# Side-chain edits to a nanobody against an Asticcacaulis DUF559 protein

The target was a DUF559 domain-containing protein from Asticcacaulis, of which the sequence used may represent a single domain. Its binding site combined a stretch of β-strand with neighbouring helices.

Target sequence: MRPQIKLPLARKLRREMTPPEVMIWSRLKGAPNSELRFRRQHPVGPYVLDFYCAKARLAIEIDGQIHGLAVVAHKDEQRDTWLRSQGIDVIRINAADVMADADAVAGIIWDSASARLQR

Starting nanobody sequence: QVQLQESGGGLVQAGGSLRLSCTYSGQTFNINILGWFRQAPGKERETVATILVAGGRTQYADAVKGRFTISRDNAKDTVYLEMNSLKPEDTAVYYCASGRTISFSGDYDNWGQGTQVTVSS

Predicted structure:
Amino acid sequence: MRPQIKLPLARKLRREMTPPEVMIWSRLKGAPNSELRFRRQHPVGPYVLDFYCAKARLAIEIDGQIHGLAVVAHKDEQRDTWLRSQGIDVIRINAADVMADADAVAGIIWDSASARLQR
Amino acid sequence: QVQLQESGGGLVQAGGSLRLSCTYSGQTFNINILGWFRQAPGKERETVATILVAGGRTQYADAVKGRFTISRDNAKDTVYLEMNSLKPEDTAVYYCASGRTISFSGDYDNWGQGTQVTVSS
Repeated sequence: MRPQIKLPLARKLRREMTPPEVMIWSRLKGAPNSELRFRRQHPVGPYVLDFYCAKARLAIEIDGQIHGLAVVAHKDEQRDTWLRSQGIDVIRINAADVMADADAVAGIIWDSASARLQR
Repeated sequence: QVQLQESGGGLVQAGGSLRLSCTYSGQTFNINILGWFRQAPGKERETVATILVAGGRTQYADAVKGRFTISRDNAKDTVYLEMNSLKPEDTAVYYCASGRTISFSGDYDNWGQGTQVTVSS
């Protein structure tokens, strides 16, 4: 007997959000207009983006740790290079800054997205 | 690789003013945030002020709010720190830095060599 595949669960294989991601999402989901609307856990090619604004072509990644480990930096560079080849800019934000002041971080994200719409 | 060069440091009396400049060059297209940091002898390096490349949003350490102003001249690839009402506790080596990750904490990718600011009483 082959196991039966439950399609709805498979399509929900997005990981659960971390606490800083939950905090920032609560600010982003109330977009002031449709051009600044973010989607969470947005799949693109081989990657899943933490938050993505399609009109700004901007991905926001909440980085849980920022350190000089070569393996981590190399993987981030590969991801960013591929995303840039697709016309998508990536901004990484320190998770500790979100935990310290999520409202300030949300302002940063709004400013960044708005600036890209004004090209 | 981004290269950063600070200038404008020096000796000033308490209550005085200085303007620091930092020029950046190289692979500047990856810069998302610029910042000024400082380190006094025997103390940890601390954030003074930051500015986003996109939109120009600024943030300041509480100790310098209302006295220091960070600004950027896009045409000259230069970031400034205007320091007014200087105090002896502002004495430090001041560093300019650039980062891809937006952070107030000082986890930045490229750093200048630093410029000494000394405030005498």

All structures and binding outcomes described here were computed, and none was measured.

In the starting model, the binder's CDR3 loop lay along target residues Ile91 to Asp97, CDR2 met the target helix bearing Ile108 and Asp111, and CDR1 touched target Arg84. At each step, a script edited the best design so far, termed the reference. Edits were carried forward only where stated.

## The CDR2 and CDR3 contact surfaces

Step 1 changed binder arginine 57 to tyrosine. The arginine had rested against target Gly107 and Ile108 and formed a salt bridge with Asp111. Adding this edit was predicted to make binding weaker. The nanobody could no longer be placed reliably, probably because a neutral ring could not replace the charge pairing.

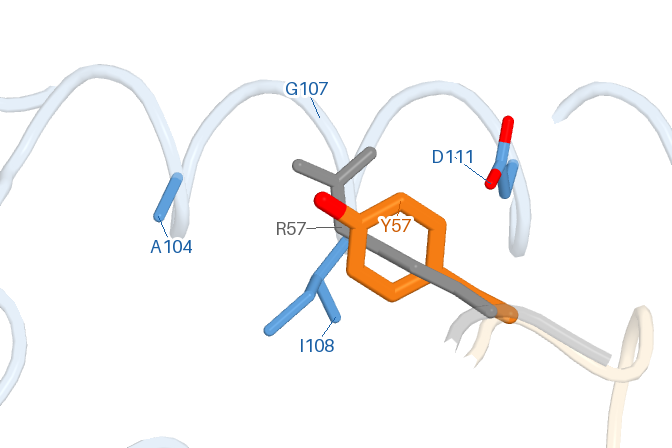
Arginine 57 to tyrosine, with the old side chain in gray, the new one in orange, and target Gly107, Ile108 and Asp111 in blue. Here and below, any dashes link polar atoms that lie close in one sampled model; the text counts only contacts that most of the models share.

Step 2 combined binder glycine 55 to asparagine with arginine 57 to tyrosine. Gly55 had grazed target Ala115, while Arg57 had paired with target Asp111. Once both edits were introduced, the modelled interaction weakened. Placement was again uncertain, suggesting that asparagine did not compensate for the missing arginine.

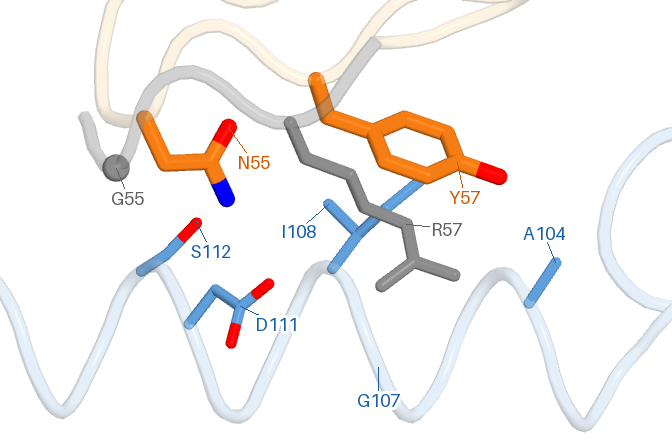
Glycine 55 to asparagine and arginine 57 to tyrosine, with target Ile108, Asp111 and Ser112.

Step 3 changed binder serine 103 to leucine and aspartate 107 to tyrosine. The serine had touched target Asn94 and hydrogen-bonded to Asp97, and the aspartate had brushed target His67. The resulting expectation was that the pair weakened binding. No dependable arrangement emerged. Loss of the serine hydroxyl was a plausible cause, but neither edit was tested alone.

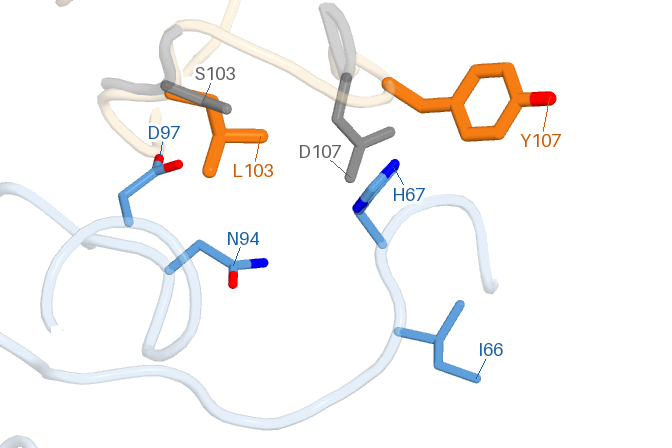
Serine 103 to leucine and aspartate 107 to tyrosine, with target His67, Asn94 and Asp97.

Step 4 changed binder alanine 54, which had scarcely reached target Ser112 and Arg116, to aspartate. Against the reference, predicted binding was stronger, and the edit was carried forward. Asp54 lay against target Ser112 and formed a salt bridge with Arg116, so its longer side chain apparently engaged a helix surface that alanine had left mostly unused.

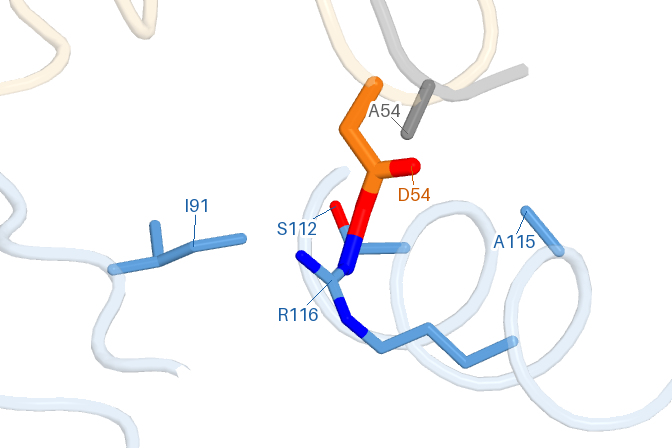
Alanine 54 to aspartate, with target Ser112, Ala115 and Arg116.

## The target strand and the helix around Arg116

Step 5 changed binder threonine 101, which had contacted target Arg92, Ile93 and Asn94, to alanine. The computed outcome, relative to the new reference, was a loss. Ala101 touched only target Arg92, and a lone methyl group probably covered too little of the strand.

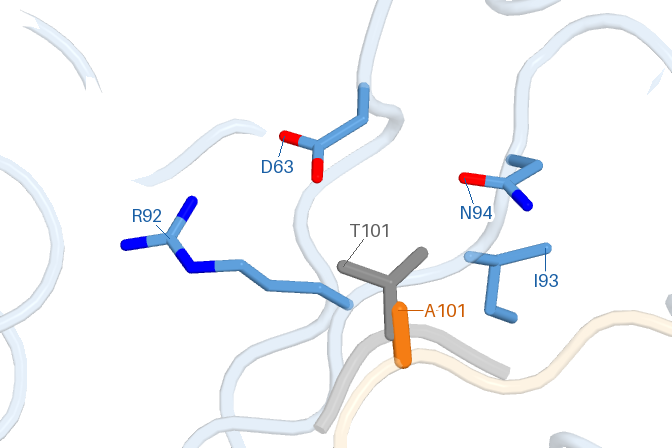
Threonine 101 to alanine, with target Arg92, Ile93 and Asn94.

Step 6 changed binder isoleucine 102 to histidine. The isoleucine had leaned on target Ile91 while its backbone hydrogen-bonded to the backbones of Arg92 and Asn94. Adding histidine was predicted to make binding far weaker. The complex had no reliable geometry. A hydrophobic, β-branched residue favors an extended backbone, so a polar ring may have disturbed both packing and strand pairing.

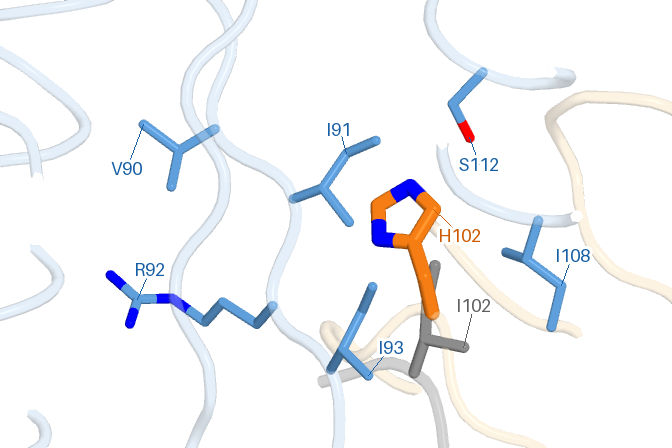
Isoleucine 102 to histidine, with target Ile91, Arg92, Ile93 and Ile108.

Step 7 changed binder aspartate 54, the partner of target Ser112 and Arg116, to valine. Once valine was introduced, the modelled interaction persisted at about the same strength, and the reference kept Asp54. Val54 rested against target Arg116, suggesting that compact nonpolar contact could substitute for the salt bridge.

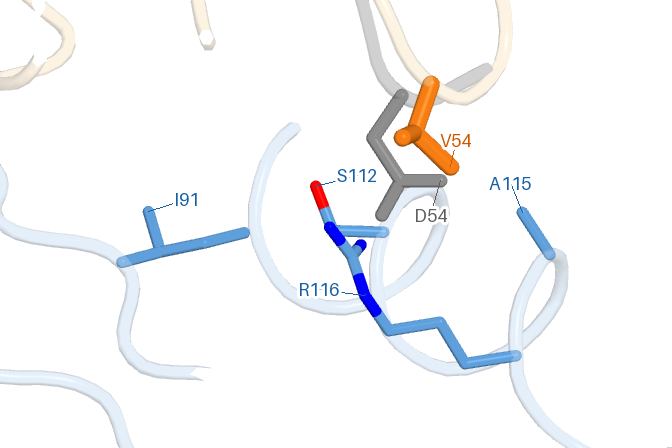
Aspartate 54 to valine, with target Ser112 and Arg116.

Step 8 combined binder glycine 55 to arginine with threonine 101 to alanine. The glycine had made no persistent contact, whereas the threonine had spanned target Arg92 to Asn94. The prediction was that the pair greatly weakened binding. The nanobody's position became uncertain. The loss exceeded that from Ala101 alone, so the edits may have combined poorly.

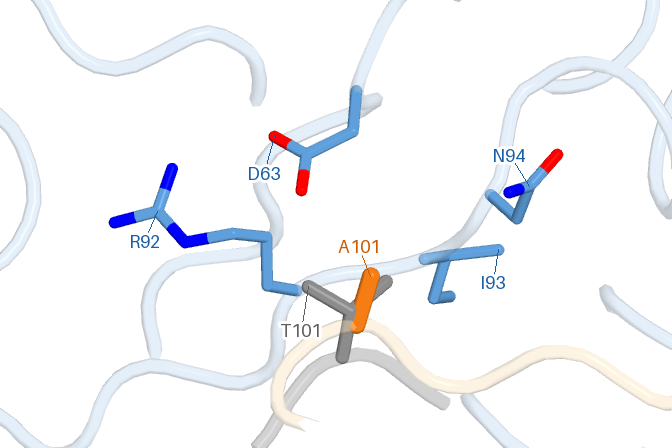
Threonine 101 to alanine, with target Asp63, Arg92, Ile93 and Asn94.

Step 9 changed binder aspartate 54 to phenylalanine, again replacing the side chain that met target Ser112 and Arg116. Compared with the reference, computed binding was weaker. Phe54 touched target Arg116, as valine had, but its ring was perhaps too bulky to sit as well.

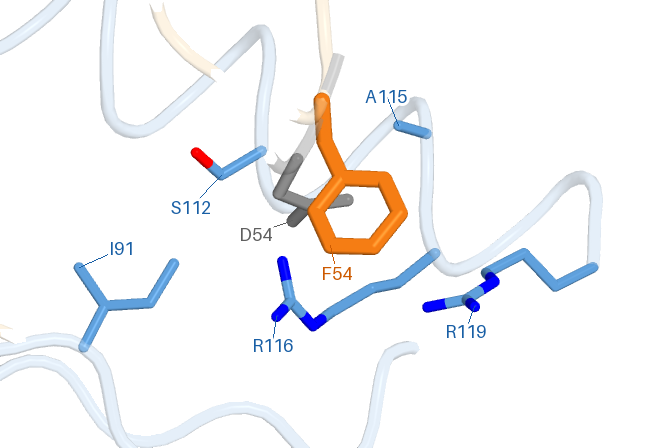
Aspartate 54 to phenylalanine, with target Ser112, Arg116 and Arg119.

Step 10 changed binder threonine 101, which had lain along target Arg92 to Asn94, to aspartate. The predicted outcome was roughly a tie, and Thr101 stayed. Asp101 touched target Arg92 but sat near the like-charged Asp63. Binder Arg100 also approached target Arg84, and binder Ser103 lost contact with target Asn94. These contacts did not explain the tolerance, although a small polar residue may have suited the position.

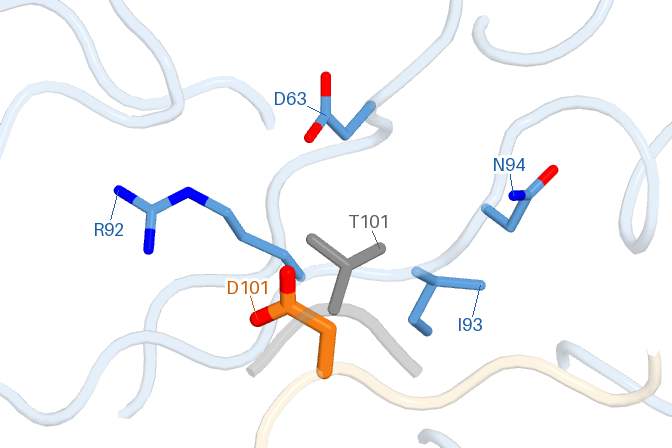
Threonine 101 to aspartate, with target Asp63 and Arg92.

Step 11 changed the same strand-facing binder residue, threonine 101, to tyrosine. Adding the ring was expected to make binding weaker. Tyr101 contacted target His67 and Arg92 and hydrogen-bonded to Asp76. Binder Asp54 gained a salt bridge with target Arg119, while binder Ser103 parted from target Asn94. The bulk may have shifted the loop at a cost that the new contacts did not repay.

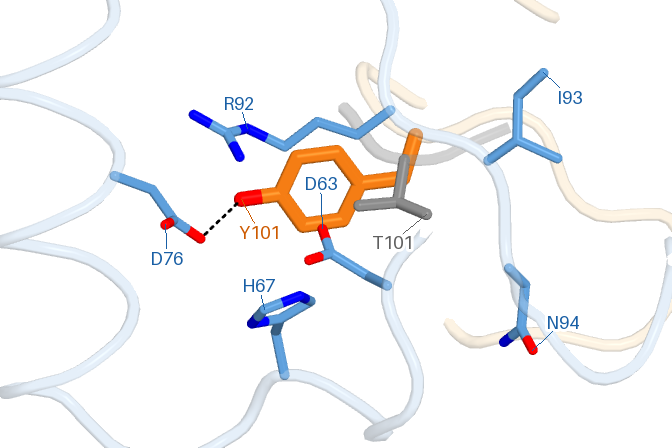
Threonine 101 to tyrosine, with target His67, Asp76 and Arg92.

## The flanks of the site

Step 12 changed binder arginine 100, which had only skimmed target Ala73, Glu77, Asp80 and Arg92, to leucine. With leucine introduced, predicted binding remained about the same, and the edit was not kept. Leu100 just reached target Arg92, consistent with a peripheral position that offered little to pack against.

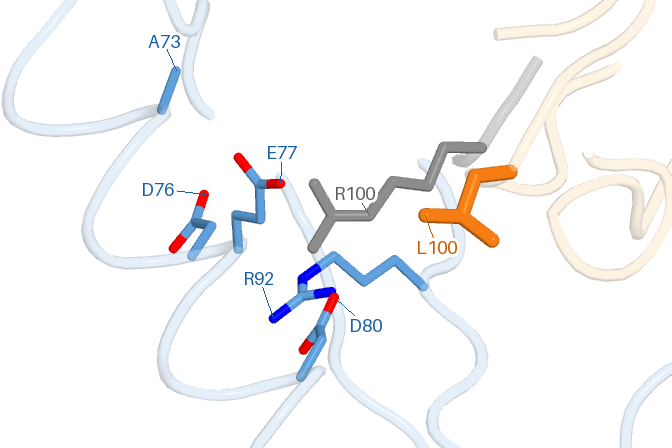
Arginine 100 to leucine, with target Ala73, Glu77, Asp80 and Arg92.

Step 13 changed binder aspartate 54 to glycine at the contact with target Ser112 and Arg116. The expectation from the model was weaker binding. Gly54 made no lasting contact. Taken together, the variants suggested that this position needed enough side chain to reach the helix, without aromatic bulk.

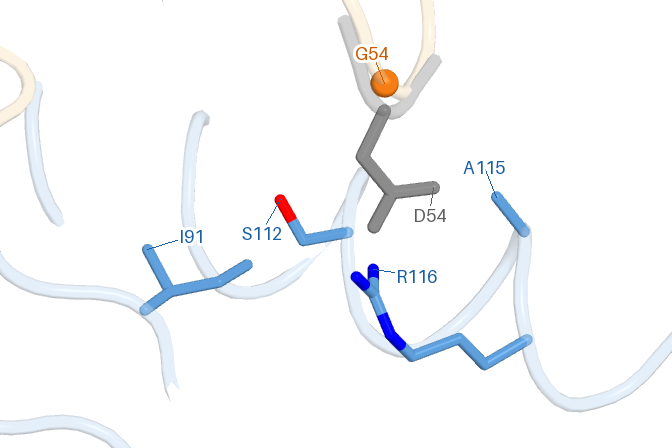
Aspartate 54 to glycine, with target Ser112 and Arg116.

Step 14 changed binder arginine 100 to glutamine, revisiting its faint contacts with target Ala73, Glu77, Asp80 and Arg92. Against the reference, modelled binding was stronger, and Gln100 was carried forward with Asp54. It brushed only target Asp80 and Arg92, so no new contact explained the gain. Leucine had also removed the charge without benefit, so a neutral but polar group may have suited these charged surroundings best.

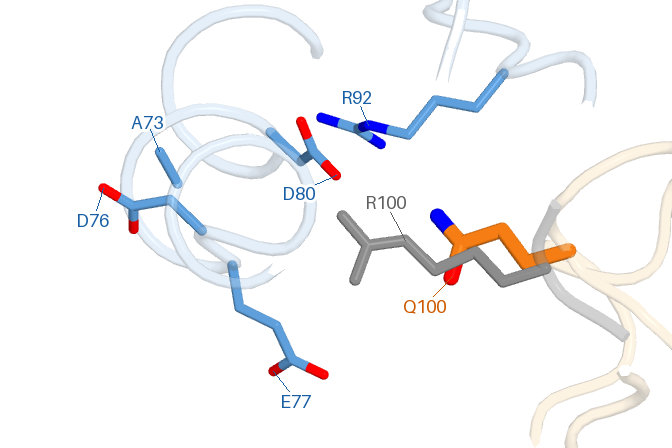
Arginine 100 to glutamine, with target Asp80 and Arg92.

## The helix around Asp111 and the adjoining strand

Step 15 changed binder glycine 55, which had no stable target partner, to arginine. The computed outcome was neither a gain nor a loss, and the reference stood. Arg55 lay against target Asp111 and Ser114, contacts that perhaps only offset the cost of ordering a long side chain.

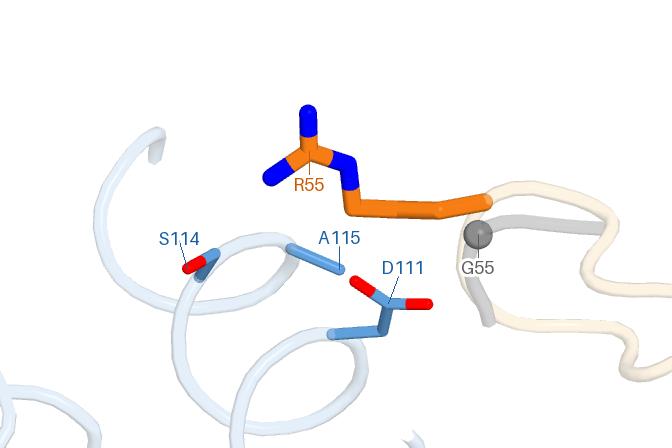
Glycine 55 to arginine, with target Asp111 and Ser114.

Step 16 changed binder valine 53 to arginine and glycine 55 to arginine. Neither original residue had consistently touched the target. Adding both was predicted to make binding tighter, and both entered the reference. Arg55 contacted target Asp111, and binder Asp54 gained a hydrogen bond to target Ser112. Since Arg55 alone had been neutral, Arg53 appeared to contribute, by itself or through the pairing. Its effect may have been on loop shape, because its proximity to the like-charged target Arg116 did not explain a gain.

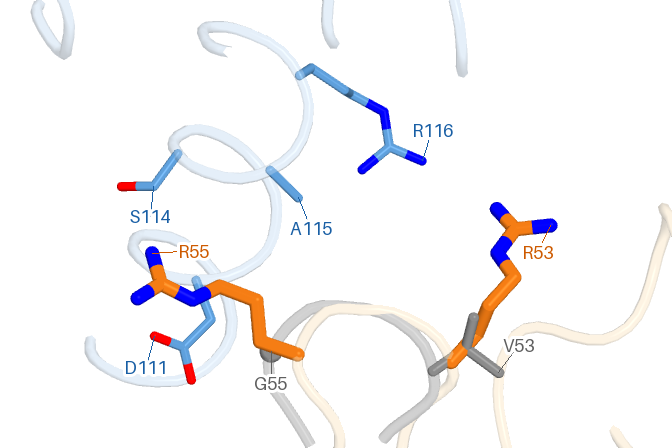
Valine 53 to arginine and glycine 55 to arginine, with target Asp111 and Arg116.

Step 17 changed binder threonine 101 to tyrosine and isoleucine 102 to tyrosine. Together they had covered target Ile91 to Asn94, with the isoleucine also reaching Ile108 and supplying the backbone hydrogen bonds. Once both rings were introduced, the modelled interaction weakened sharply. No trustworthy placement remained, probably because the strand contact was crowded, although the share due to Tyr102 was not isolated.

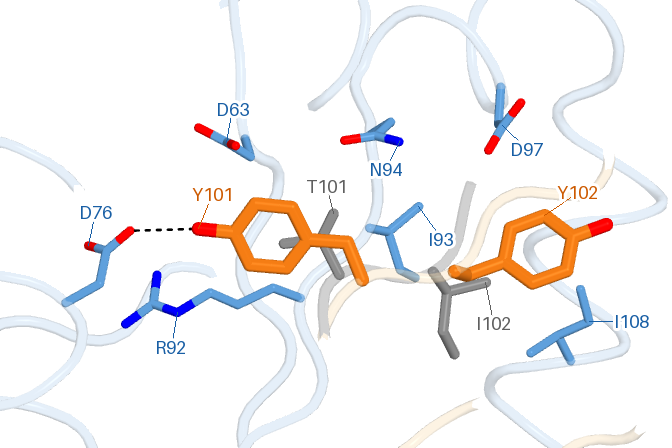
Threonine 101 to tyrosine and isoleucine 102 to tyrosine, with target Arg92, Ile93, Asn94 and Ile108.

Step 18 changed binder arginine 55, which had rested on target Asp111, to glutamine. The prediction was that this greatly weakened binding. Gln55 still touched target Asp111 and hydrogen-bonded to Ser112. However, binder Asp54 lost its packing against target Ser112 and Ala115, and binder Arg57 lost a hydrogen bond to the backbone of target Gly107. In this version of the loop, Arg55 may have helped to position its neighbours.

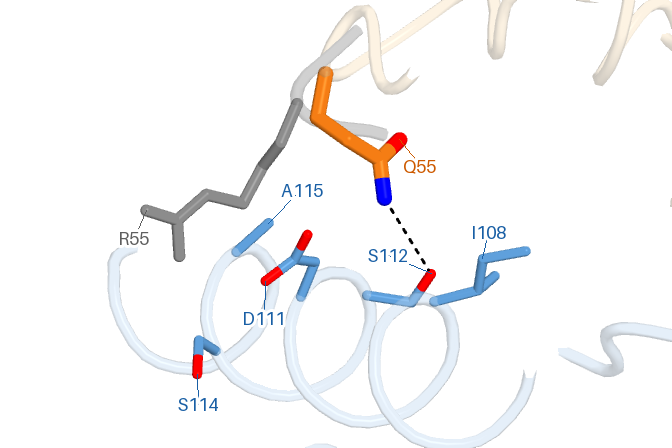
Arginine 55 to glutamine, with target Asp111, Ser112 and Ala115.

Step 19 changed binder serine 103 to asparagine and glycine 106 to glutamine. Both had touched target Asn94, the glycine only lightly. The predicted outcome against the reference was a large loss. The binding geometry was poorly defined. Larger residues may have crowded the contact or distorted CDR3, but either edit could have been responsible.

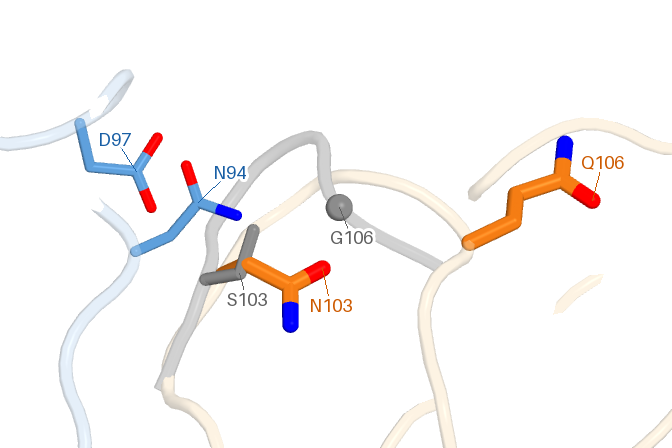
Serine 103 to asparagine and glycine 106 to glutamine, with target Asn94 and Asp97.

## The whole interface

The best design came from step 16 and carried valine 53 to arginine, alanine 54 to aspartate, glycine 55 to arginine and arginine 100 to glutamine. Its predicted binding was far better than that of the starting nanobody, with moderate confidence in the modelled interface.

Final nanobody sequence: QVQLQESGGGLVQAGGSLRLSCTYSGQTFNINILGWFRQAPGKERETVATILRDRGRTQYADAVKGRFTISRDNAKDTVYLEMNSLKPEDTAVYYCASGQTISFSGDYDNWGQGTQVTVSS

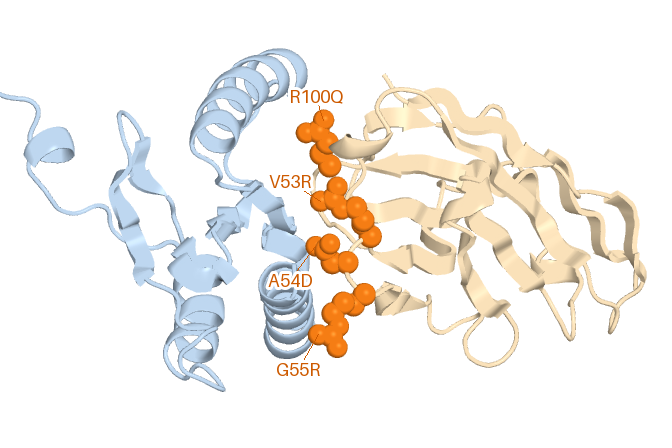
The final complex, with the target in pale blue, the binder in pale orange and the side chains that differ from the start as orange spheres.

Along the target strand, the predictions favored hydrophobic Ile102 in the binder, set against target Ile91, Ile93 and Ile108, with its backbone paired to Arg92 and Asn94. Beside it, they favored a small polar residue at binder position 101, threonine or aspartate, and neutral, polar glutamine at 100. Binder Ser103 and Gly106 appeared best left small, although they were edited only in pairs.

Along the helix, the predictions favored binder Arg57 paired with target Asp111, a compact aspartate or valine at binder position 54 facing target Arg116, and arginines together at binder positions 53 and 55. They disfavored the aromatic rings tried at binder positions 54, 57, 101 and 102, the trimming of 54 or 101 to a minimal residue, and glutamine in place of Arg55.